# Side-chain chemistry of a minibinder against a GreA/GreB domain

A surface that mixes leucines, valines and prolines with charged side chains and exposed backbone poses a twofold problem: a binder must cover the nonpolar groups without stranding the polar ones. Here that surface belonged to a transcription elongation factor GreA/GreB C-terminal domain-containing protein from Asticcacaulis, and the binder was a helical protein of 92 residues. All structures and binding outcomes were computed, and none was measured.

Target sequence: MTAQKTRLPAIQIGDDDFRALEALTGSVAGPLAAAAEQLLTELERAHRKSQAKIPATVVAMGDRITFDRNGAETTGTLVLPHEADINAGRLSVLTPVGAALIGLSIGQSIAYRTPGGVSHTLTVRAIERPPLEWP

Starting binder: SEEEARREFREALREMGLSEEEAREVARELERQIREALRESPEARRLLAEDEGFYFVVHPALYRVRGGRLPEESGEKVHEAFKRFVEELRRQ

Predicted structure:
């Protein structure tokens, strides 16, 4: 069997988001460490830019993202763990789906795996960036 | 029953290493969120039923209670107890 390198999509992360997410991964221990390690791996491979240069077509923290996942369209806002609320549509970045979303561009797909071994593929369809402040 | 499922979920949390008080706080917060989702939000209800449902509600609640210092073992029992808890709440 020929070893096949899986090519992950290129991702972009702004400096403000990078600092917040790096601090988050450093504050987590125990079972959340696996999710934090996943996120840290994404941060290490990302192309870094100043936050202001991150296009509106690239998923950033606080964005409301519409994405296809498991044959269904889902909309959620990407937030830090303490801000998460499923009823407000706020999804923690410190989750398999959240770590997969950060830094993707509209139209990009990524495969990811939950800790239970279930594989998913998601595709980013739309991004809404809040105009003033996040509720 | 709903009470039995709630008790089993709290027990699963304690087996992960949470104190009795922490397990109650997590379960109370989750019950509130789940009941609201079942009543008000078709999208949240769908997300709760998926294999990632645990990560959408339980994981953030654990983070809020323990500040990111979670037990070393997440345990398959807590995932199953969560599913049963959601199912019992849905039947009401």

Each candidate was compared with the parent sequence, the best design available at that point.

## A37N

Introducing A37N brought a decline in predicted binding. Ala37, in the binder's second helix, had formed a backbone hydrogen bond with target Asn87. Asparagine also bonded to Asn87, but binder Glu36 stopped packing against it, suggesting that the larger side chain disturbed the local fit.

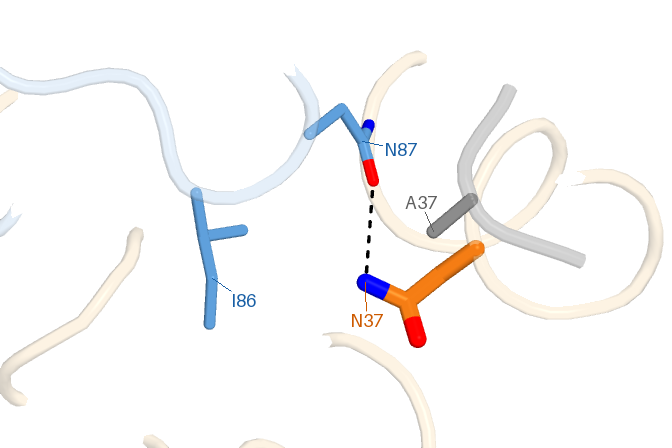
A37N beside target Ile86 and Asn87, with the old side chain gray, the new one orange and target residues blue. These views use one predicted model apiece and draw its polar contacts as dashes; a bond that most other predictions lack is treated as absent in the text.

## E52I/H59K/P60I

Relative to the parent sequence, E52I/H59K/P60I greatly weakened the predicted association. In the fourth helix, Glu52 had paired with target Arg69 and hydrogen-bonded to Tyr112 and the Val97 backbone. His59 had rested on target Leu32, and Pro60 on Ala84. Isoleucine cannot replace those polar bonds, and lysine may suit a leucine neighbour poorly, but no reliable pose emerged and no single mutation could be blamed.

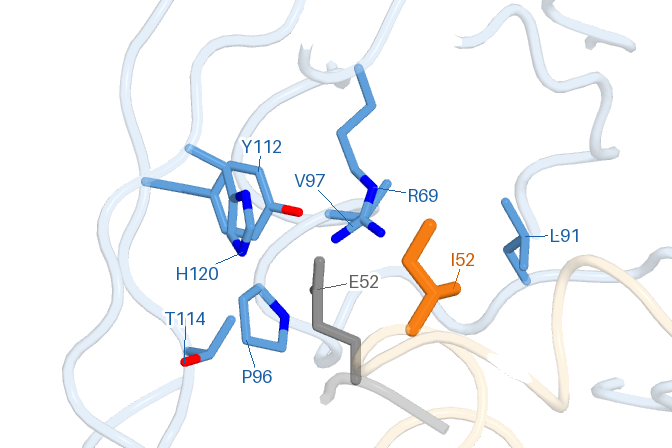
E52I with target Arg69, Val97, Tyr112 and Thr114.

## E72I

When E72I was put into the binder, predicted affinity held about level. The loop residue Glu72 had only grazed target Gly30 and Pro31, and isoleucine was equally remote from Pro31 and Leu32, probably burying too little surface to matter.

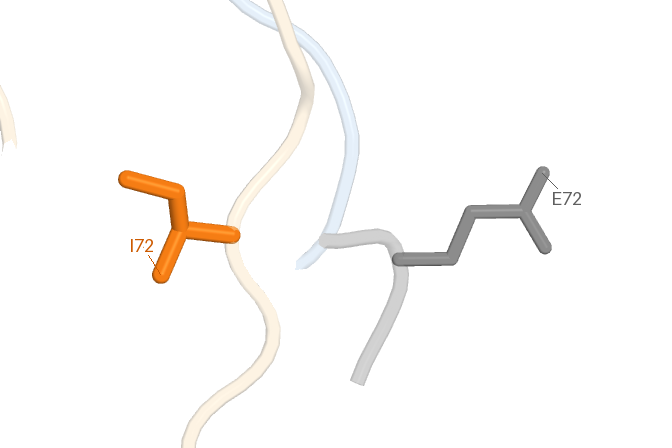
E72I, with the old binder laid onto the new pose and no target residue near enough to draw.

## L47M/L48R/Y63F

L47M/L48R/Y63F sharply weakened modelled binding and left the pose uncertain. Leu47 and Leu48, in the third helix, had both covered target Ile86, while Tyr63, in the fourth, had lain against target Leu24, Leu32 and Pro81. A charged arginine beside Ile86 was a plausible liability, although its effect was not separated from the two more conservative substitutions.

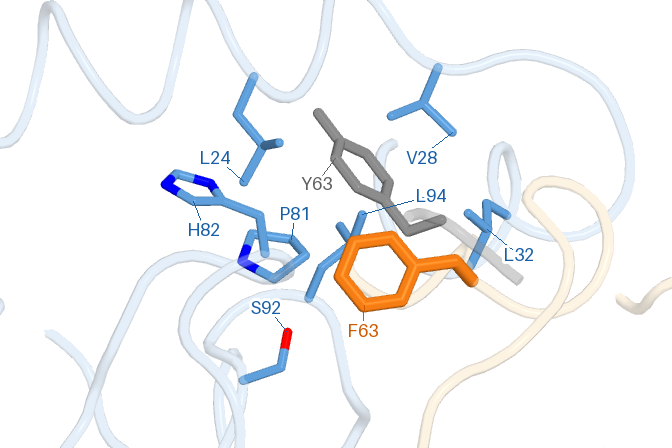
Y63F, with the variant laid onto the earlier pose, near target Leu24, Leu32 and Pro81.

## E43G/R46V/L47P

Introducing E43G/R46V/L47P produced a steep fall in predicted binding, with no dependable placement of the binder. Glu43 and Arg46 had hydrogen-bonded to the target strand spanning Glu73 to Thr75, and Leu47 had packed against target Thr74 and Ile86. Besides removing these side chains, the mutations may have destabilised the third helix, since glycine and proline both disfavour helical structure.

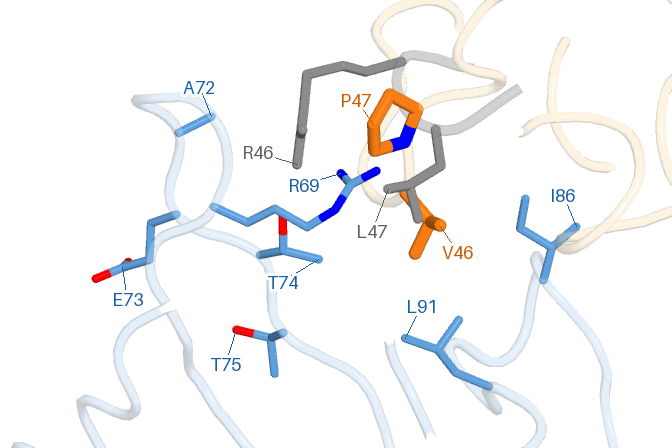
R46V and L47P, with the variant laid onto the earlier pose, near target Glu73, Thr74, Thr75 and Ile86.

## Q33N

Compared with the parent sequence, Q33N did not appreciably alter the predicted association. This second-helix residue retained its backbone hydrogen bond with target Asn87, which was apparently indifferent to a shorter amide. Binder Arg46 also moved away from the like-charged target Arg69, without evident benefit.

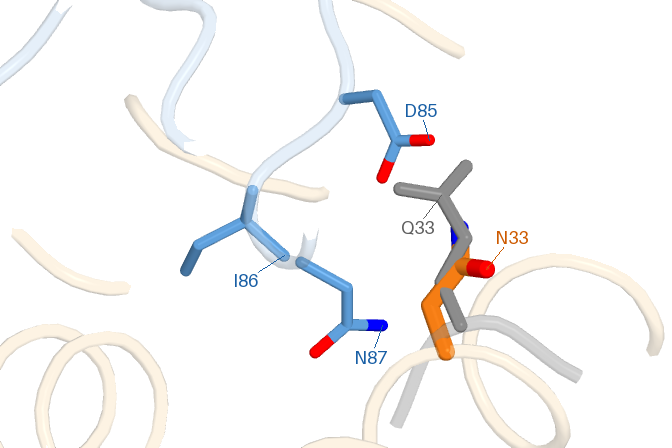
Q33N beside target Asp85, Ile86 and Asn87.

## E43K/Y55I/E72L

With E43K/Y55I/E72L in the binder, predicted affinity fell steeply. Glu43 had bonded to the backbone of target Thr75, whereas lysine sat near the positive target Arg64. Ile55 touched the same target residues as Tyr55 (Thr95, Pro96 and Pro115), and Leu72 gained contact with target Leu32. Charge repulsion or the loss of an aromatic face against the prolines could have been responsible.

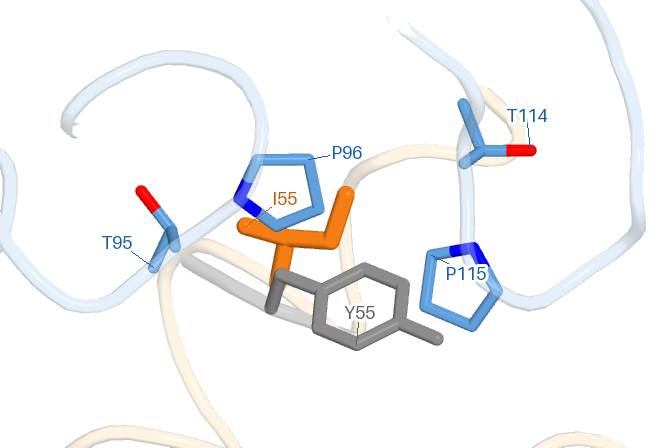
Y55I against target Thr95, Pro96, Thr114 and Pro115.

## Q33E

Q33E strengthened predicted binding and entered the parent sequence. Glutamate kept the backbone bond with target Asn87, and additionally packed against Ile86 and hydrogen-bonded to its backbone. Elsewhere, binder Glu72 settled on target Pro31, while binder Gly68 lost its bond to Ala29. The new interactions with Ile86, which neither glutamine nor asparagine had made, apparently outweighed the nearby negative charge of target Asp85.

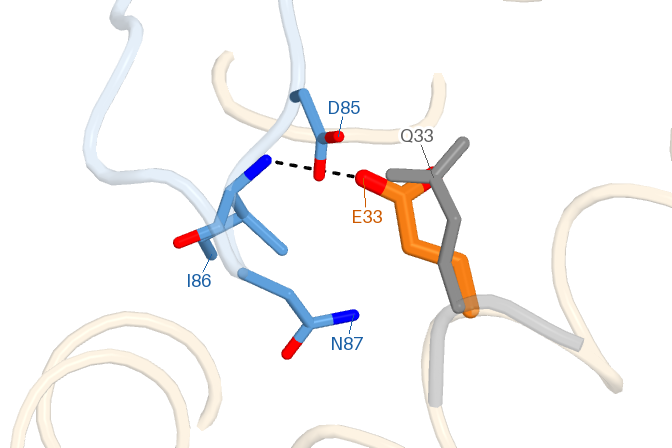
Q33E beside target Asp85, Ile86 and Asn87.

## H59M

Introducing H59M gave no clear shift in predicted binding. His59 had packed against target Leu94 and hydrogen-bonded to its backbone, whereas methionine merely brushed Leu32. The histidine's bond therefore seemed dispensable, though the parent sequence was retained.

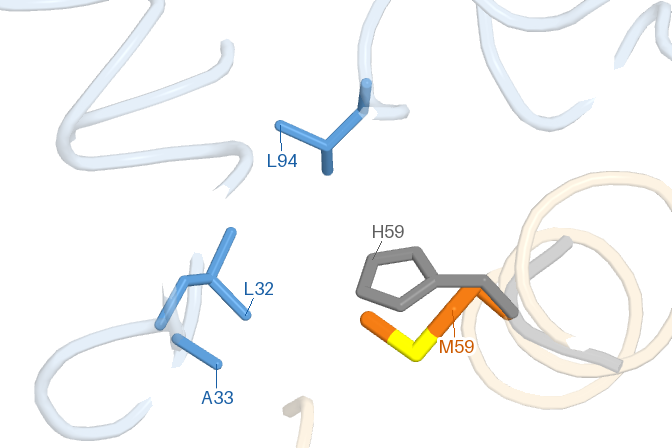
H59M near target Leu32, Ala33 and Leu94.

## F56M

Relative to the parent sequence, F56M left the modelled association essentially unaltered. Phe56, in the fourth helix, had contacted target Leu91 and Val97. Methionine turned to Ile86 instead, while binder Glu52 took up packing against Val97. One set of nonpolar contacts seemed to have been exchanged for another, and the mutation was not retained.

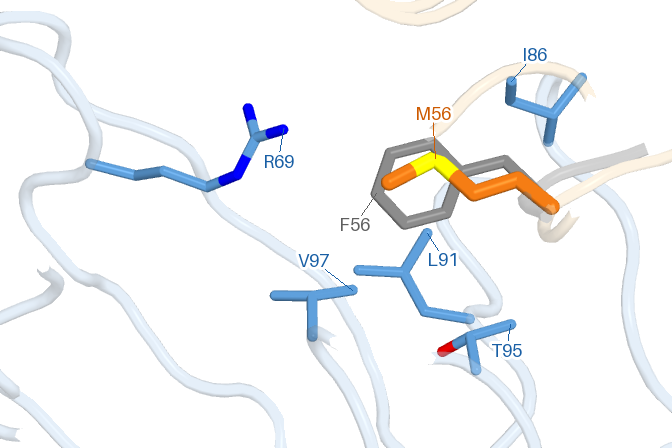
F56M among target Ile86, Leu91 and Val97.

## A37L/R46Y/E73H

When A37L/R46Y/E73H was introduced, predicted affinity dropped severely and no trustworthy pose remained. Binder Arg46 and the binder's loop residue Glu73 had made only glancing contacts, while Ala37 had its backbone bond with target Asn87. Crowding by leucine would fit the earlier result with A37N, but this candidate did not isolate it.

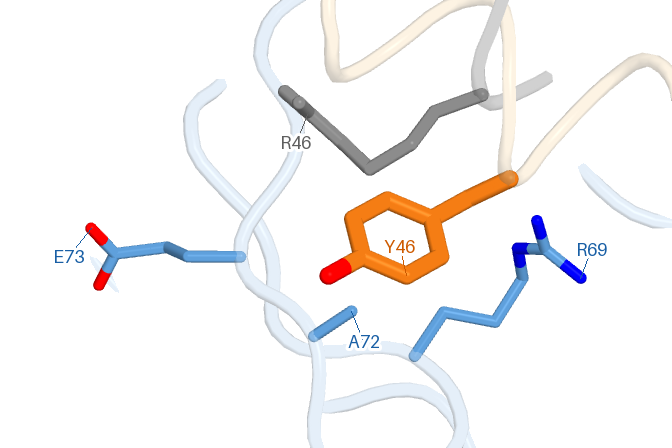
R46Y near target Arg69, Ala72 and Glu73.

## F56M/V58I/H59M

F56M/V58I/H59M strengthened modelled binding, and all three mutations were carried forward. Met56 packed against target Ile86 and Leu91, in place of phenylalanine's Leu91 and Val97. Met59 gave up the histidine's bond to Leu94 but spread across target Leu32, Thr95, Pro96 and Pro115, a largely nonpolar surface suited to its flexible side chain. Neither valine nor isoleucine at position 58 contacted the target consistently.

Each methionine had been neutral alone. The gain might have reflected cooperation between them or an indirect effect of Ile58, which was never tested separately.

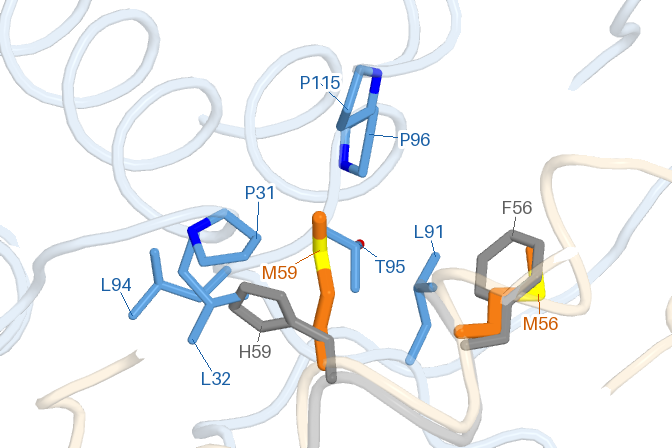
H59M and F56M with target Leu32, Leu91, Thr95, Pro96 and Pro115.

## E52Q

Introducing E52Q caused a large decline in predicted binding. Glutamine preserved the hydrogen bond to the backbone of target Val97, but lost glutamate's contact with Arg69 and its bond to Tyr112. Binder Glu33 and Asp51 also lost hydrogen bonds. Because the two side chains are nearly the same size, the result pointed to a need for the carboxylate in this polar site.

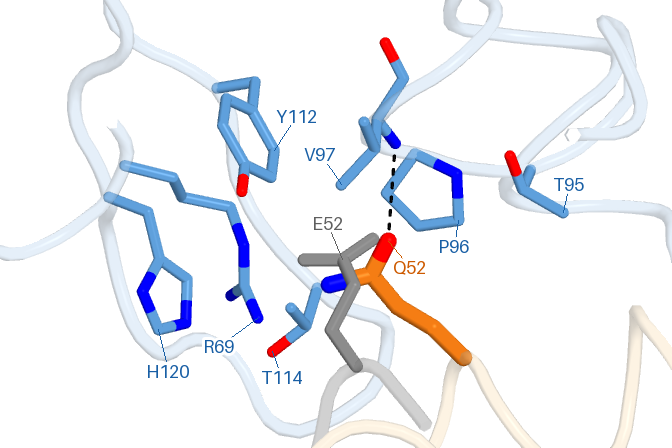
E52Q with target Arg69, Pro96, Val97 and Tyr112.

## S1G

Against the parent sequence, S1G made little difference to the predicted association. Neither residue at the binder's amino terminus engaged the target steadily, and a new contact between binder Met16 and target Leu32 brought no clear advantage.

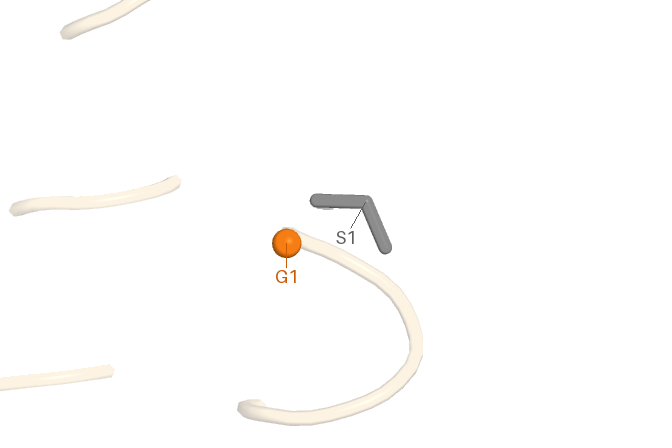
S1G, with no target residue near enough to draw.

## E36L/E43S/A44S

When E36L/E43S/A44S was placed in the binder, predicted affinity fell. Leu36 packed against target Asn87 as glutamate had, and Ser43 lost an already marginal contact with the target strand. Ser44 traded alanine's packing on Ile86 and Asn87 for a hydrogen bond to the Ile86 backbone. That may have been a poor exchange, although the mutations could not be judged individually.

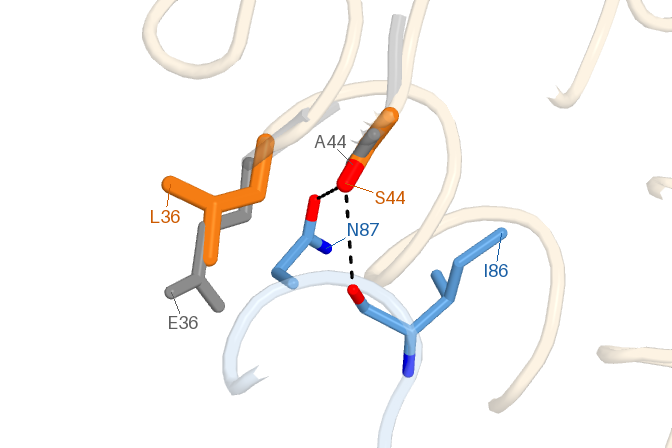
A44S and E36L beside target Ile86 and Asn87.

## D51L

D51L greatly weakened predicted binding, leaving no well-defined pose. Asp51, at the start of the fourth helix, had hydrogen-bonded to target Thr114 and His120 and packed against Val118. Leucine could not supply those bonds, and may also have removed the stabilisation that aspartate often lends to a helix's first turn.

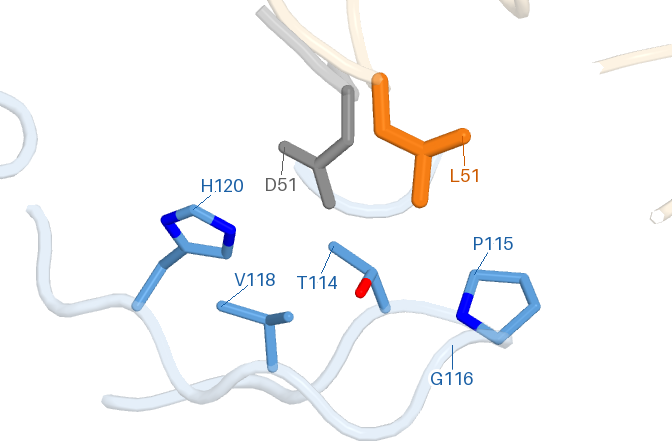
D51L near target Thr114, Val118 and His120.

## E50P

Introducing E50P led to a marked loss of predicted binding. Glu50, in the loop before the fourth helix, had formed a salt bridge with target Arg69, whereas proline made no stable contact. Binder Tyr55 lost its interactions with target Thr114 and Gly116, and Met56 left Ile86. Both the missing charge and a constrained backbone may have contributed.

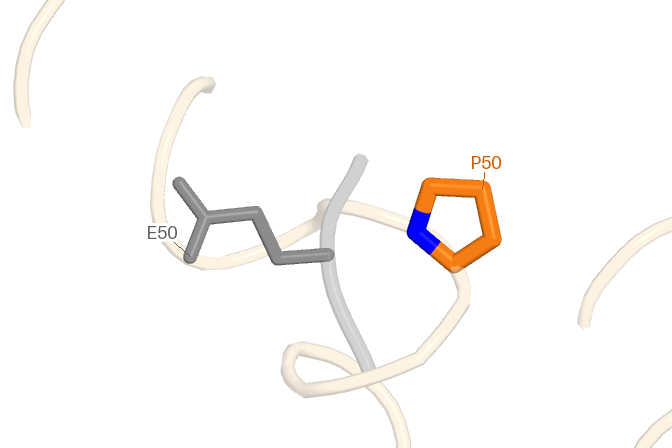
E50P, with the old binder laid onto the new pose and no target residue near enough to draw.

## F54K

Relative to the parent sequence, F54K strengthened the predicted association and was retained. Neither side chain at this fourth-helix position touched the target consistently, so direct contacts did not explain the gain. Binder Met16 and Leu62 newly reached target Pro31, and Tyr63 reached Val28, suggesting a small change in seating. Meanwhile, binder Asp51 lost its bond to target Thr114 and its contact with Val118, and Ala44 left Asn87.

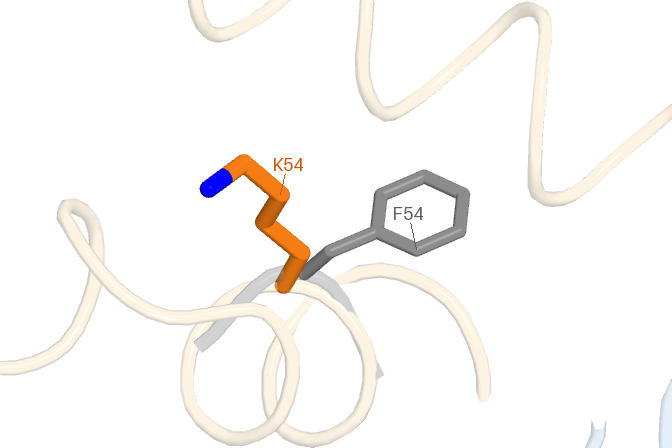
F54K, with no target residue near enough to draw.

## The resulting design and the requirements of the site

The best design carried Q33E/F54K/F56M/V58I/H59M. It had a confidently modelled interface and was predicted to bind far better than the starting binder.

Final binder: SEEEARREFREALREMGLSEEEAREVARELEREIREALRESPEARRLLAEDEGKYMVIMPALYRVRGGRLPEESGEKVHEAFKRFVEELRRQ

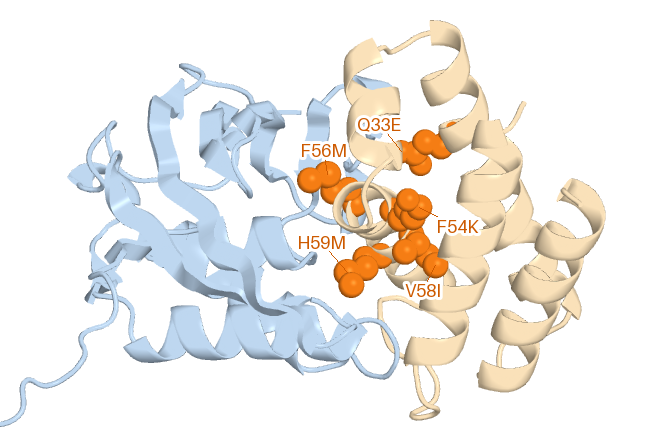
The whole final complex, with the target pale blue, the binder pale orange and side chains that differ from the start shown as orange spheres.

The predictions favoured an acidic stretch at binder positions 50 to 52, with Glu50 and Glu52 facing target Arg69 and Glu52 also bonding to the Val97 backbone. Single substitutions at each of the three positions were very costly, although the loss of some Asp51 contacts in the final design left that residue's exact role uncertain.

Around target Ile86 and Asn87, the models favoured glutamate at binder position 33, a small alanine at 37, and nonpolar cover from Ala44, Leu47, Leu48 and Val57. The fourth helix supplied much of the remaining packing: Tyr55 and Met59 against target Pro96 and Pro115, Met56 against Leu91, Pro60 against Pro81 and Ala84, and Tyr63 against Leu24, Val28 and Leu32. The methionines were beneficial only when introduced together with Ile58, and lysine was preferred to phenylalanine at the non-contacting position 54.

The predictions argued against removing the acidic groups, enlarging residue 37 or placing proline at 50. On weaker evidence from combined mutations, they also disfavoured helix-breaking residues in the third helix and positive charge at binder positions 43 and 48.